Biochemist: The target is a metal-dependent transcriptional regulator from Nitrososphaerota, possibly just one domain of it.

Target sequence: MPNIFVSRNLSKVESCYLKRIYTSVFEDGRQITSGDLARIFNVRTSSAIDVLKKLERKRYVKKERYGYVTLTRVGYNVAVELLHAHRVFEVFFVKNLGMSFSEACRAADDVDHIFDREVVARLCVYLKKPERCCHDRIIIHKGCGAKGR

Starting minibinder: HESGKEFAEGLSEEEKEELKEFLEFFVRITRLAIKKVKKKIKRGEDPEELERKLEVLKKMYKILMAILKALD

The two are predicted to dock like this:
């Protein structure tokens, strides 16, 4: 029997930071600082720094020159998994629950770090492996285990 | 939940069956996740974050059950 897990040792806040660093740096090709993250999440810079220190201790993020942050190799893989879950849940919430795009995004932030990859893969198969989320971002299906039917 | 009921009214019988099968699985998984989170809380693990997750899971469970009921 596969183990049903609360996902990796990540809080909602930590998960949101990993996803935003990924989308900014690797999808949008932008550099991002702790100050940028504080502005994005509407928190004090000290709060953003505290979250980044937790993620650095977990070896998910690393610092670069001029206060820029990026993902380690492990953090990159975790962010890809989180975005896969997030975007698949967004599609489910919009299509099957009738949520608006903004409602679905907020709901997906609440759940994308809770269920492990196997659970998300079953949702992905049910949705027939959607190629793009409701915000027209690509859904990466690498390693999700879905066979697409 | 009333939004689940309105959504279900627009589905073919085949689409309803596919959704029902997935929702039955997801309800089971959500129930197990709730049980696991409750055990972690009893062990004294990060209670603020785990209580938040528990609240989210309980809300998810209620929504999923409402949609399942609407499919009957």
């Amino acid at each position: 029997m596969p183990n049903i897990f609360v996902s990796r040792n990540l809080s909602k806040v930590e998960s949101c930071y990993l996803k935003r660093i990924y989308t900014s740096v690797f999808e949008d090709g932008r550099q991002i600082t702790s100050g940028d993250l504080a502005r994005i999440f509407n928190v004090r810079t000290s709060s953003a720094i505290d979250v980044l220190k937790k993620l650095e201790r977990k070896r998910y993020v690393k610092k670069e020159r001029y206060g820029y942050v990026t993902l380690t190799r492990v953090g990159y893989n975790v962010a890809v998994e989180l975005l896969h879950a997030h975007r698949v849940f967004e599609v489910f919430f919009v299509k099957n629950l009738g949520m608006s795009f903004s409602e679905a995004c907020r709901a997906a932030d609440d759940v994308d770090h809770i269920f492990d990859r196997e659970v998300v893969a079953r949702l992905c198969v049910y949705l027939k492996k959607p190629e793009r989320c409701c915000h027209d971002r690509i859904i990466i299906h690498k390693g999700c285990g879905a066979k697409g039917r | 939940h009333e939004s689940g009921k309105e959504f279900a009214e627009g589905l073919s019988e085949e689409e309803k069956e596919e959704l029902k099968e997935f929702l039955e699985f997801f309800v089971r998984i959500t129930r197990l996740a709730i049980k696991k989170v409750k055990k972690k809380i009893k062990r004294g693990e990060d209670p603020e974050e785990l209580e938040r997750k528990l609240e989210v899971l309980k809300k998810m469970y209620k929504i999923l059950m409402a949609i399942l009921k609407a499919l009957d």

Structural biologist: All structures and binding effects here are computed, not measured.

Biochemist: How would you describe the impact of the binder mutations Phe25→Leu + Leu32→Ile on binding?

Structural biologist: Strongly negative, the prediction says. In the starting design, Phe25 on helix 2 rests against the target's Arg122, while Leu32 has no lasting contact. The mutant cannot be placed on the target with confidence, so there are no new contacts to read. Losing the ring beside arginine may matter, but the mutations can't be separated. The start remains the incumbent, our best design so far.

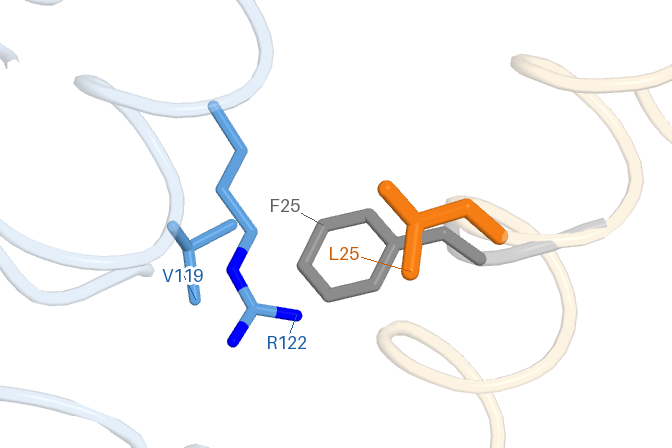
Phe25→Leu near target Val119 and Arg122, with the old side chain gray, the new one orange and target residues blue. Only one of the repeated predictions is pictured each time, with dashes for its possible hydrogen bonds; the text counts only contacts that most of the models share.

Biochemist: Any binding benefit from Phe7→Val + Val56→Ala?

Structural biologist: No predicted benefit, no harm. On helix 1, Phe7 lies against target Lys95 and Asn96, whereas valine meets Asn96 and Leu97. On helix 3, Ala56 keeps target Asp110 but lets go of Ile114. Small gains elsewhere, such as binder Phe26 reaching target Phe92, may offset that and the lost salt bridge from binder Glu18 to target Lys128. Neither mutation is kept.

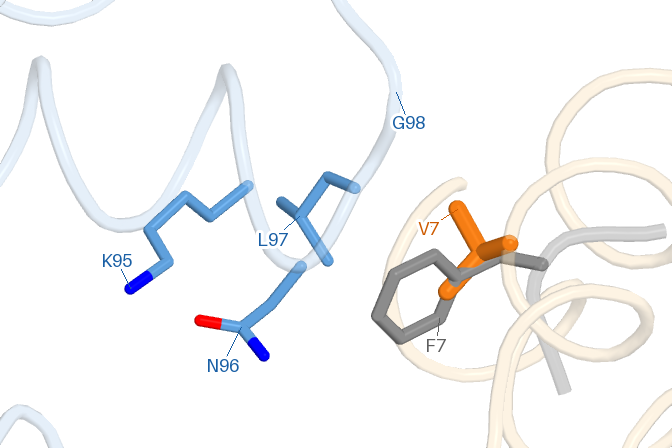
Phe7→Val beside target Lys95, Asn96, Leu97 and Gly98.

Biochemist: What happens to binding when the binder carries Arg52→Ser?

Structural biologist: It is predicted to deteriorate. From helix 3, Arg52 lies along the target's Lys12, forms a salt bridge with Asp110 and hydrogen-bonds to His113. Serine, short and uncharged, holds none of these. This site appears to reward arginine's reach and positive charge, and the arginine stays.

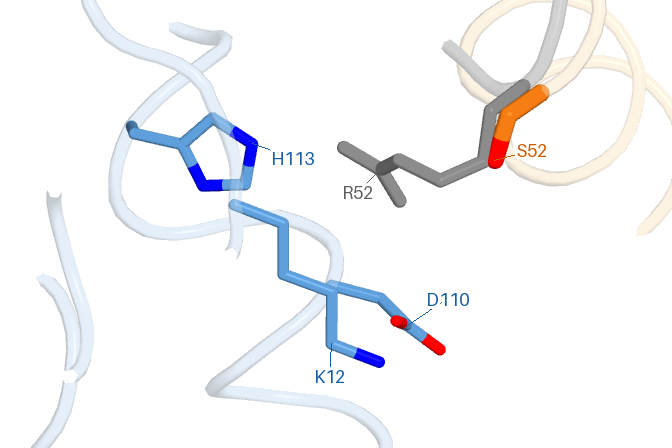
Arg52→Ser with target Lys12, Asp110 and His113.

Biochemist: How would you describe the impact of Ile29→Val?

Structural biologist: Positive, according to the model. Both side chains sit against target Ile4, Phe115 and Val119, and the binder's Phe25 now reaches Val119 too. Shedding a methyl group may let helix 2 settle more comfortably on this hydrophobic patch, though the contacts change little. The Val29 design becomes the incumbent.

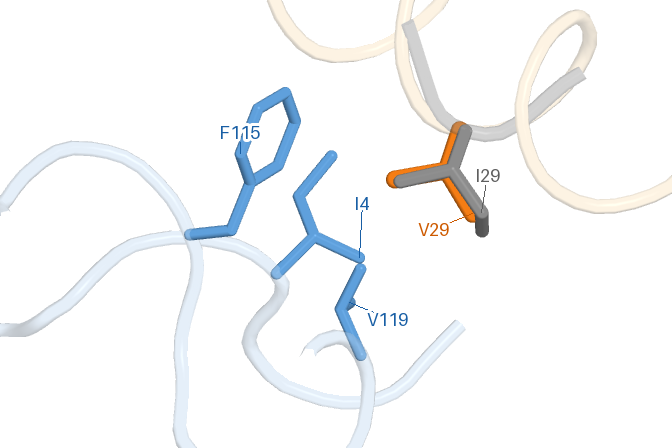
Ile29→Val among target Ile4, Phe115 and Val119.

Biochemist: Any benefit from Val29→Leu + Leu57→Met?

Structural biologist: None. It's a severe predicted liability. Val29 occupies the patch just described, and Leu57 on helix 3 covers target Ile114 and Phe115. With both replaced, no reliable bound arrangement emerges. The newcomers are still hydrophobic, so shape may be the problem around Phe115, but either could be responsible. Both are dropped.

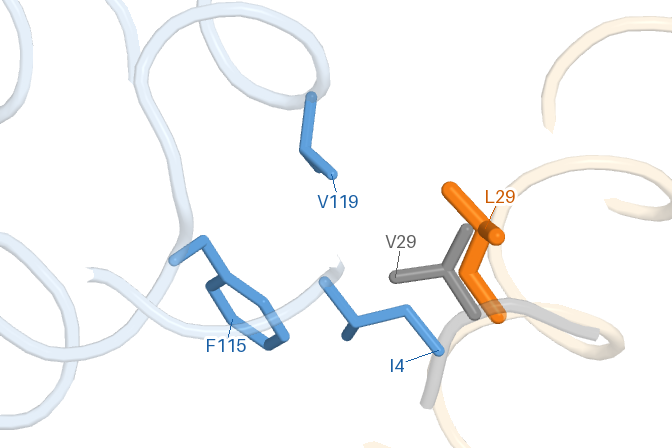
Val29→Leu with target Ile4, Phe115 and Val119.

Biochemist: What happens to binding with Phe7→His + Leu19→Met?

Structural biologist: The computed binding stays level. Histidine gives up Phe7's contact with target Lys95 and finds no regular partner. Met19, on helix 2, retains leucine's contact with target Tyr126 and extends to Asn96. The changes may cancel, or both may be minor. The incumbent stands.

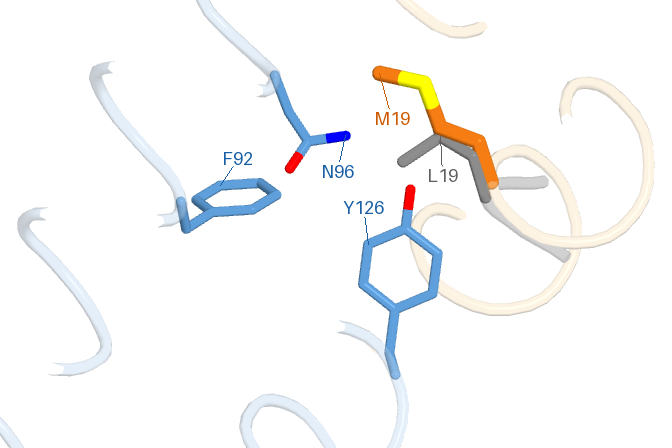
Leu19→Met near target Phe92, Asn96 and Tyr126.

Biochemist: How would you describe the impact of Leu19→Phe + Ala33→Tyr?

Structural biologist: Positive, in the prediction. Phe19 keeps target Tyr126 and adds Asn96. Further along helix 2, Ala33 only grazes target Phe5 and Phe115, but tyrosine lies against Ile114 and Phe115 and hydrogen-bonds to both the backbone and side chain of Asp116. A ring tipped with a hydroxyl plausibly suits a hydrophobic patch with a polar rim.

The gain comes even though binder Ile63 and Ile67 leave target Leu97. The credit can't be divided, and both mutations enter the incumbent.

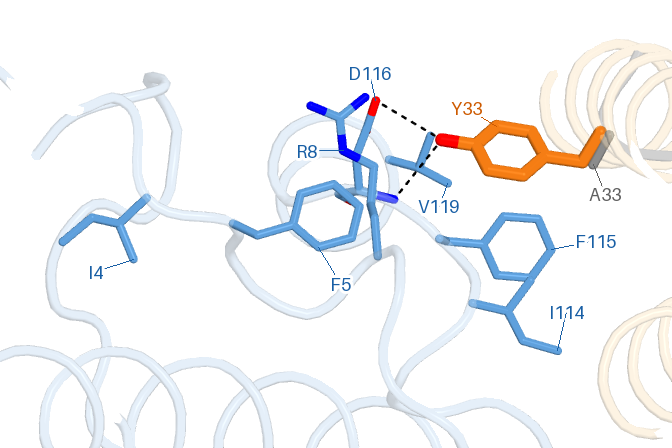
Ala33→Tyr with target residues including Ile114, Phe115 and Asp116.

Biochemist: Any benefit from Phe25→Gln + Lys53→Trp?

Structural biologist: No, the model expects much weaker binding. Gln25 loses the ring's hold on target Arg122. On helix 3, Trp53 touches target His113 and Ile114 but lacks lysine's hydrogen bond to the Leu10 backbone. The binder's Phe22 also slips off Arg122, and its Phe26 off Val119, suggesting a wider loosening along helix 2. The pair is discarded.

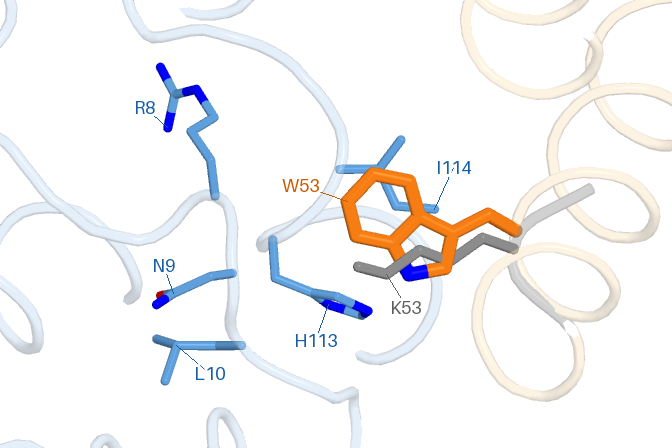
Lys53→Trp near target Leu10, His113 and Ile114.

Biochemist: What happens with Phe7→Val on its own?

Structural biologist: Binding is expected to stay level. As before, valine trades target Lys95 for Leu97 and keeps Asn96. With the mutation isolated, we can infer that this position doesn't need an aromatic ring. Nothing is gained, so Phe7 remains.

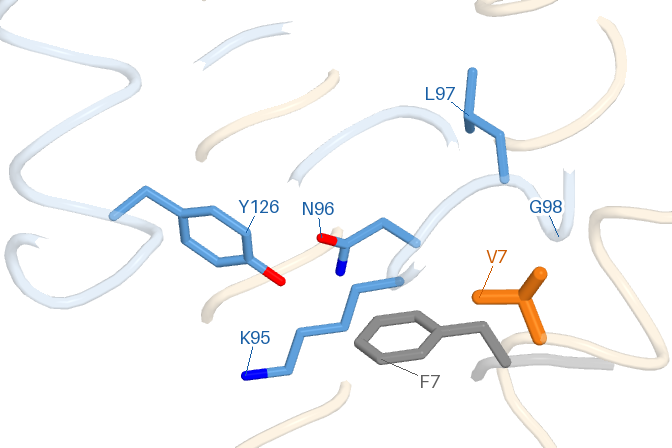
Phe7→Val with target Lys95, Asn96, Leu97, Gly98 and Tyr126.

Biochemist: How would you describe the impact of Glu17→Arg?

Structural biologist: Negligible, by the calculation. Neither side chain at this helix 2 position engages the target consistently, which presumably explains why even a charge reversal goes unnoticed. It isn't carried forward.

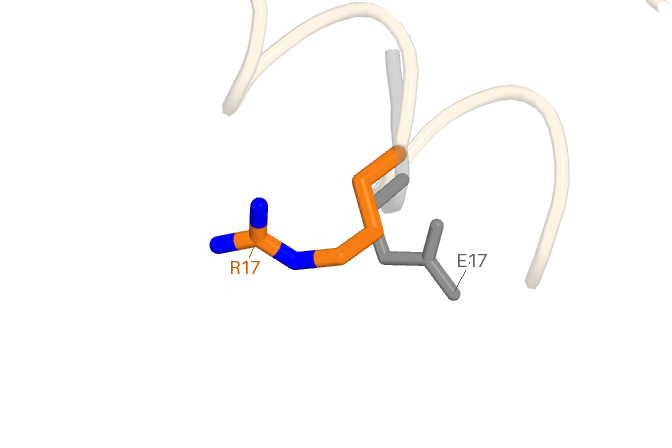
Glu17→Arg, with no target residue near enough to draw.

Biochemist: Any benefit from Ala66→Ile?

Structural biologist: Neither benefit nor harm is predicted. Alanine here on helix 3 has no lasting target contact, and isoleucine finds none either. Extra hydrophobic bulk seems to achieve little without a surface to cover. The incumbent is unchanged.

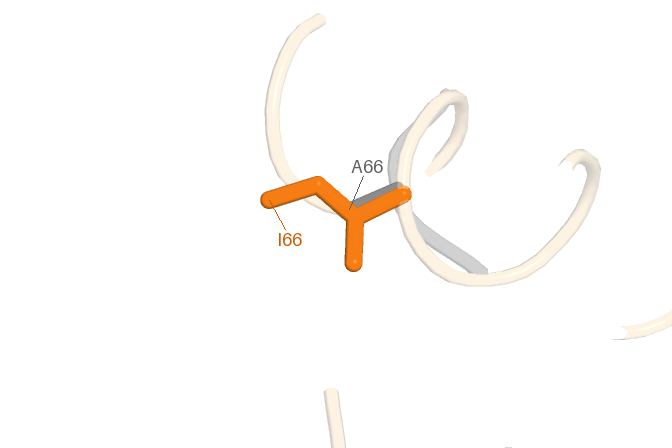
Ala66→Ile, with no target residue within drawing range.

Biochemist: What happens when the binder carries Phe25→Asp + Arg52→Asn?

Structural biologist: Modelled binding deteriorates. Asp25 swaps packing on target Arg122 for a salt bridge with it, but the binder's Phe22 loses that arginine and its Arg28 ends up close to it, like charge beside like. Asn52 abandons target Lys12, Asp110 and His113, as serine did. Removing Arg52 already hurts the prediction by itself, so we can't judge Asp25 separately, only say that its salt bridge doesn't rescue the pair. Neither is kept.

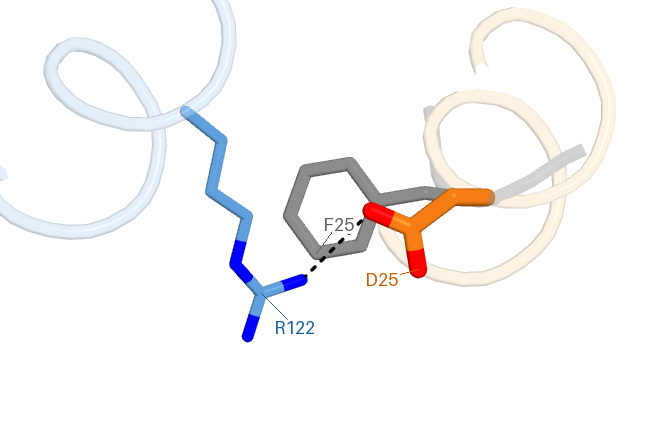
Phe25→Asp beside target Arg122.

Biochemist: How would you describe the impact of Phe19→Leu + Leu57→Gln?

Structural biologist: Very negative, the model says. Leu19 still meets target Asn96 and Tyr126. Gln57, however, only brushes target Val111, Ile114 and Phe115, where leucine sits firmly on the last two. The binder's Tyr33 also loses its hydrogen bonds to Asp116, and its Val29 leaves Val119. I suspect the polar amide suits this greasy patch poorly, though the change at 19 may contribute. The incumbent holds.

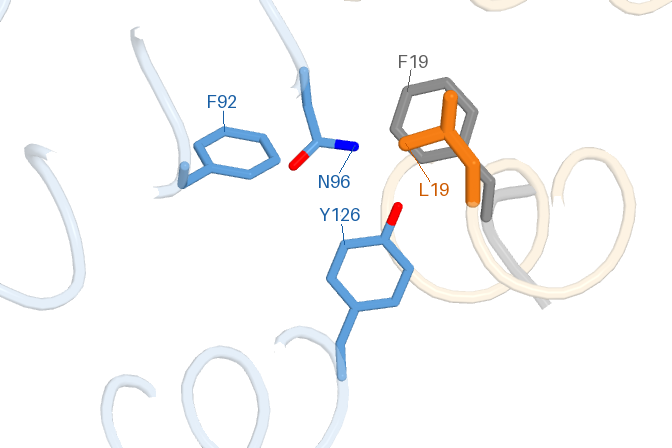
Phe19→Leu near target Phe92, Asn96 and Tyr126.

Biochemist: Any benefit from Ser3→Pro + Thr30→Leu?

Structural biologist: Yes, a predicted benefit. Ser3, in a loop near the binder's N-terminus, skims target Asn96, Leu97 and Gly98, and proline skims only Leu97. On helix 2, Thr30 hardly reaches target Phe115, whereas leucine packs against it. Binder Leu64 also gains target Phe92, while Val56 and Leu57 lose Ile114. Better coverage of Phe115 is a plausible reason, but proline could also help by stiffening the loop. Both join the incumbent.

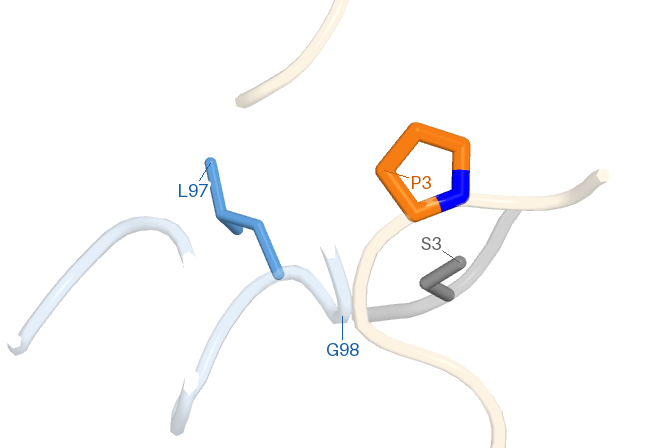
Ser3→Pro near target Leu97 and Gly98.

Biochemist: What happens with Phe19→Leu + Phe22→Leu?

Structural biologist: Predicted binding deteriorates sharply. Phe22, on helix 2, nestles among target Phe92, Arg122, Leu123 and Tyr126. Leucine keeps the others but loses Phe92, as does the binder's Leu64. Leu19 retains Tyr126 and drops Asn96. The smaller side chains probably underfill this aromatic region, though we can't apportion the loss. Both phenylalanines stay.

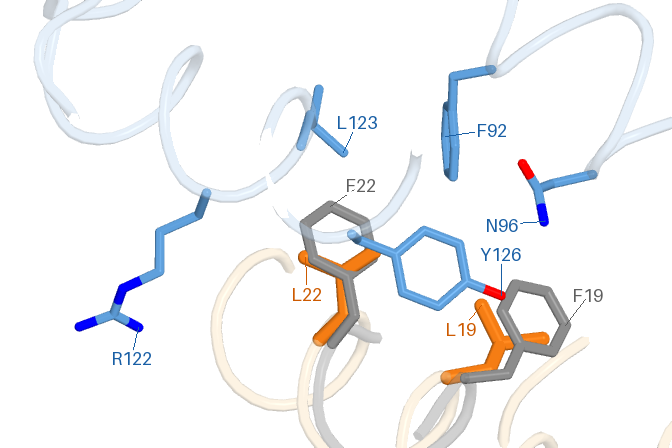
Phe19→Leu + Phe22→Leu with target Phe92, Asn96, Arg122, Leu123 and Tyr126.

Biochemist: How would you describe the impact of Lys53→Arg?

Structural biologist: Negligible, as modelled. Arginine reproduces lysine's hydrogen bond to the target's Leu10 backbone and its contact with Ile114, so either long, basic side chain seems to serve. A new hydrogen bond from binder Glu49 to target His113 brings no evident gain. Lys53 is retained.

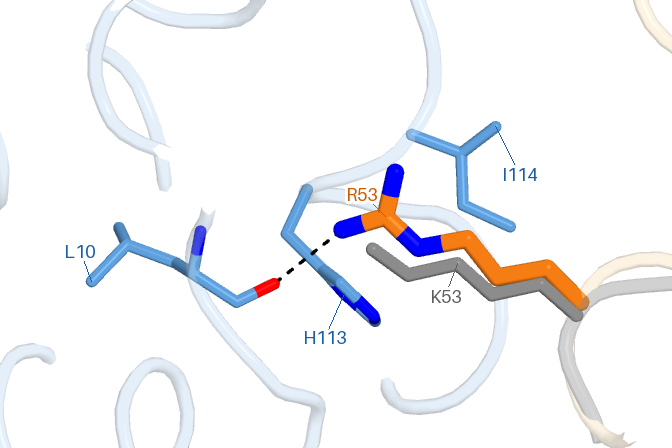
Lys53→Arg with target Leu10, His113 and Ile114.

Biochemist: Any benefit from Glu18→Arg + Lys40→Tyr?

Structural biologist: No benefit and no harm, by prediction. Both lie on helix 2. Glu18 just grazes target Tyr126, while arginine hydrogen-bonds to the backbone of Val125 and Tyr126 and lies against Tyr126 and Lys128. Tyr40 reaches target Phe5, where lysine had no regular partner. Repulsion between Arg18 and Lys128 may cancel these gains, or such peripheral contacts may be worth little. Neither is adopted.

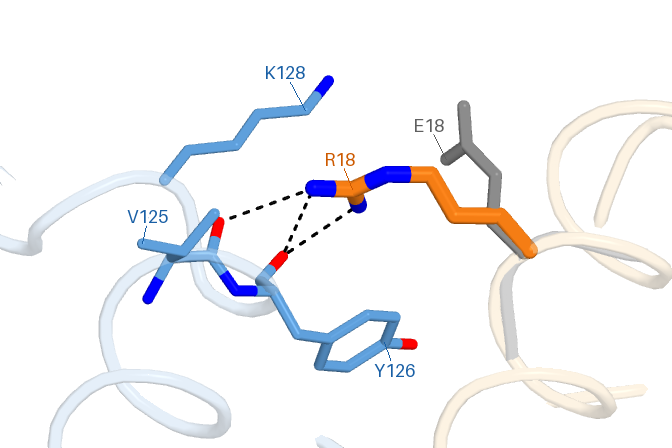
Glu18→Arg with target Val125, Tyr126 and Lys128.

Biochemist: Which design comes out best overall?

Structural biologist: The one carrying Ser3→Pro + Leu19→Phe + Ile29→Val + Thr30→Leu + Ala33→Tyr. Its predicted binding is far better than the start's, and its interface is modelled with confidence.

Final sequence: HEPGKEFAEGLSEEEKEEFKEFLEFFVRVLRLYIKKVKKKIKRGEDPEELERKLEVLKKMYKILMAILKALD

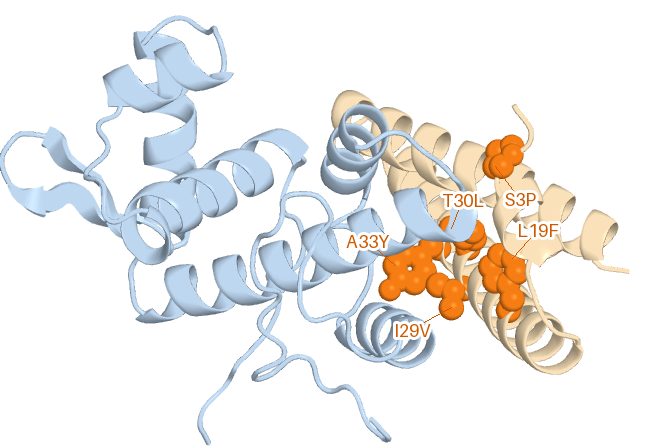
The whole final complex, with the target pale blue, the binder pale orange and side chains that differ from the start as orange spheres.

Biochemist: So what does this target want from a binder?

Structural biologist: The predictions favor close hydrophobic packing from helices 2 and 3. Binder Phe19, Phe22 and Phe25 cover the region around target Phe92, Arg122 and Tyr126. Binder Phe26, Val29, Leu30, Tyr33, Leu57 and Met60 gather around target Phe115, with valine preferred over isoleucine at 29.

Along the polar edge, they favor Arg52 for target Asp110 and His113, lysine or arginine at 53 for the Leu10 backbone, and Tyr33's hydroxyl for Asp116. Binder positions 7, 17 and 66 look tolerant.

They argue against short, neutral residues at 52. They also caution against leucine at 22 or 29, tryptophan at 53, and replacing Phe25 or Leu57, though those warnings all come from paired mutations. Added contacts alone don't ensure a predicted gain, especially when they bring like charges together.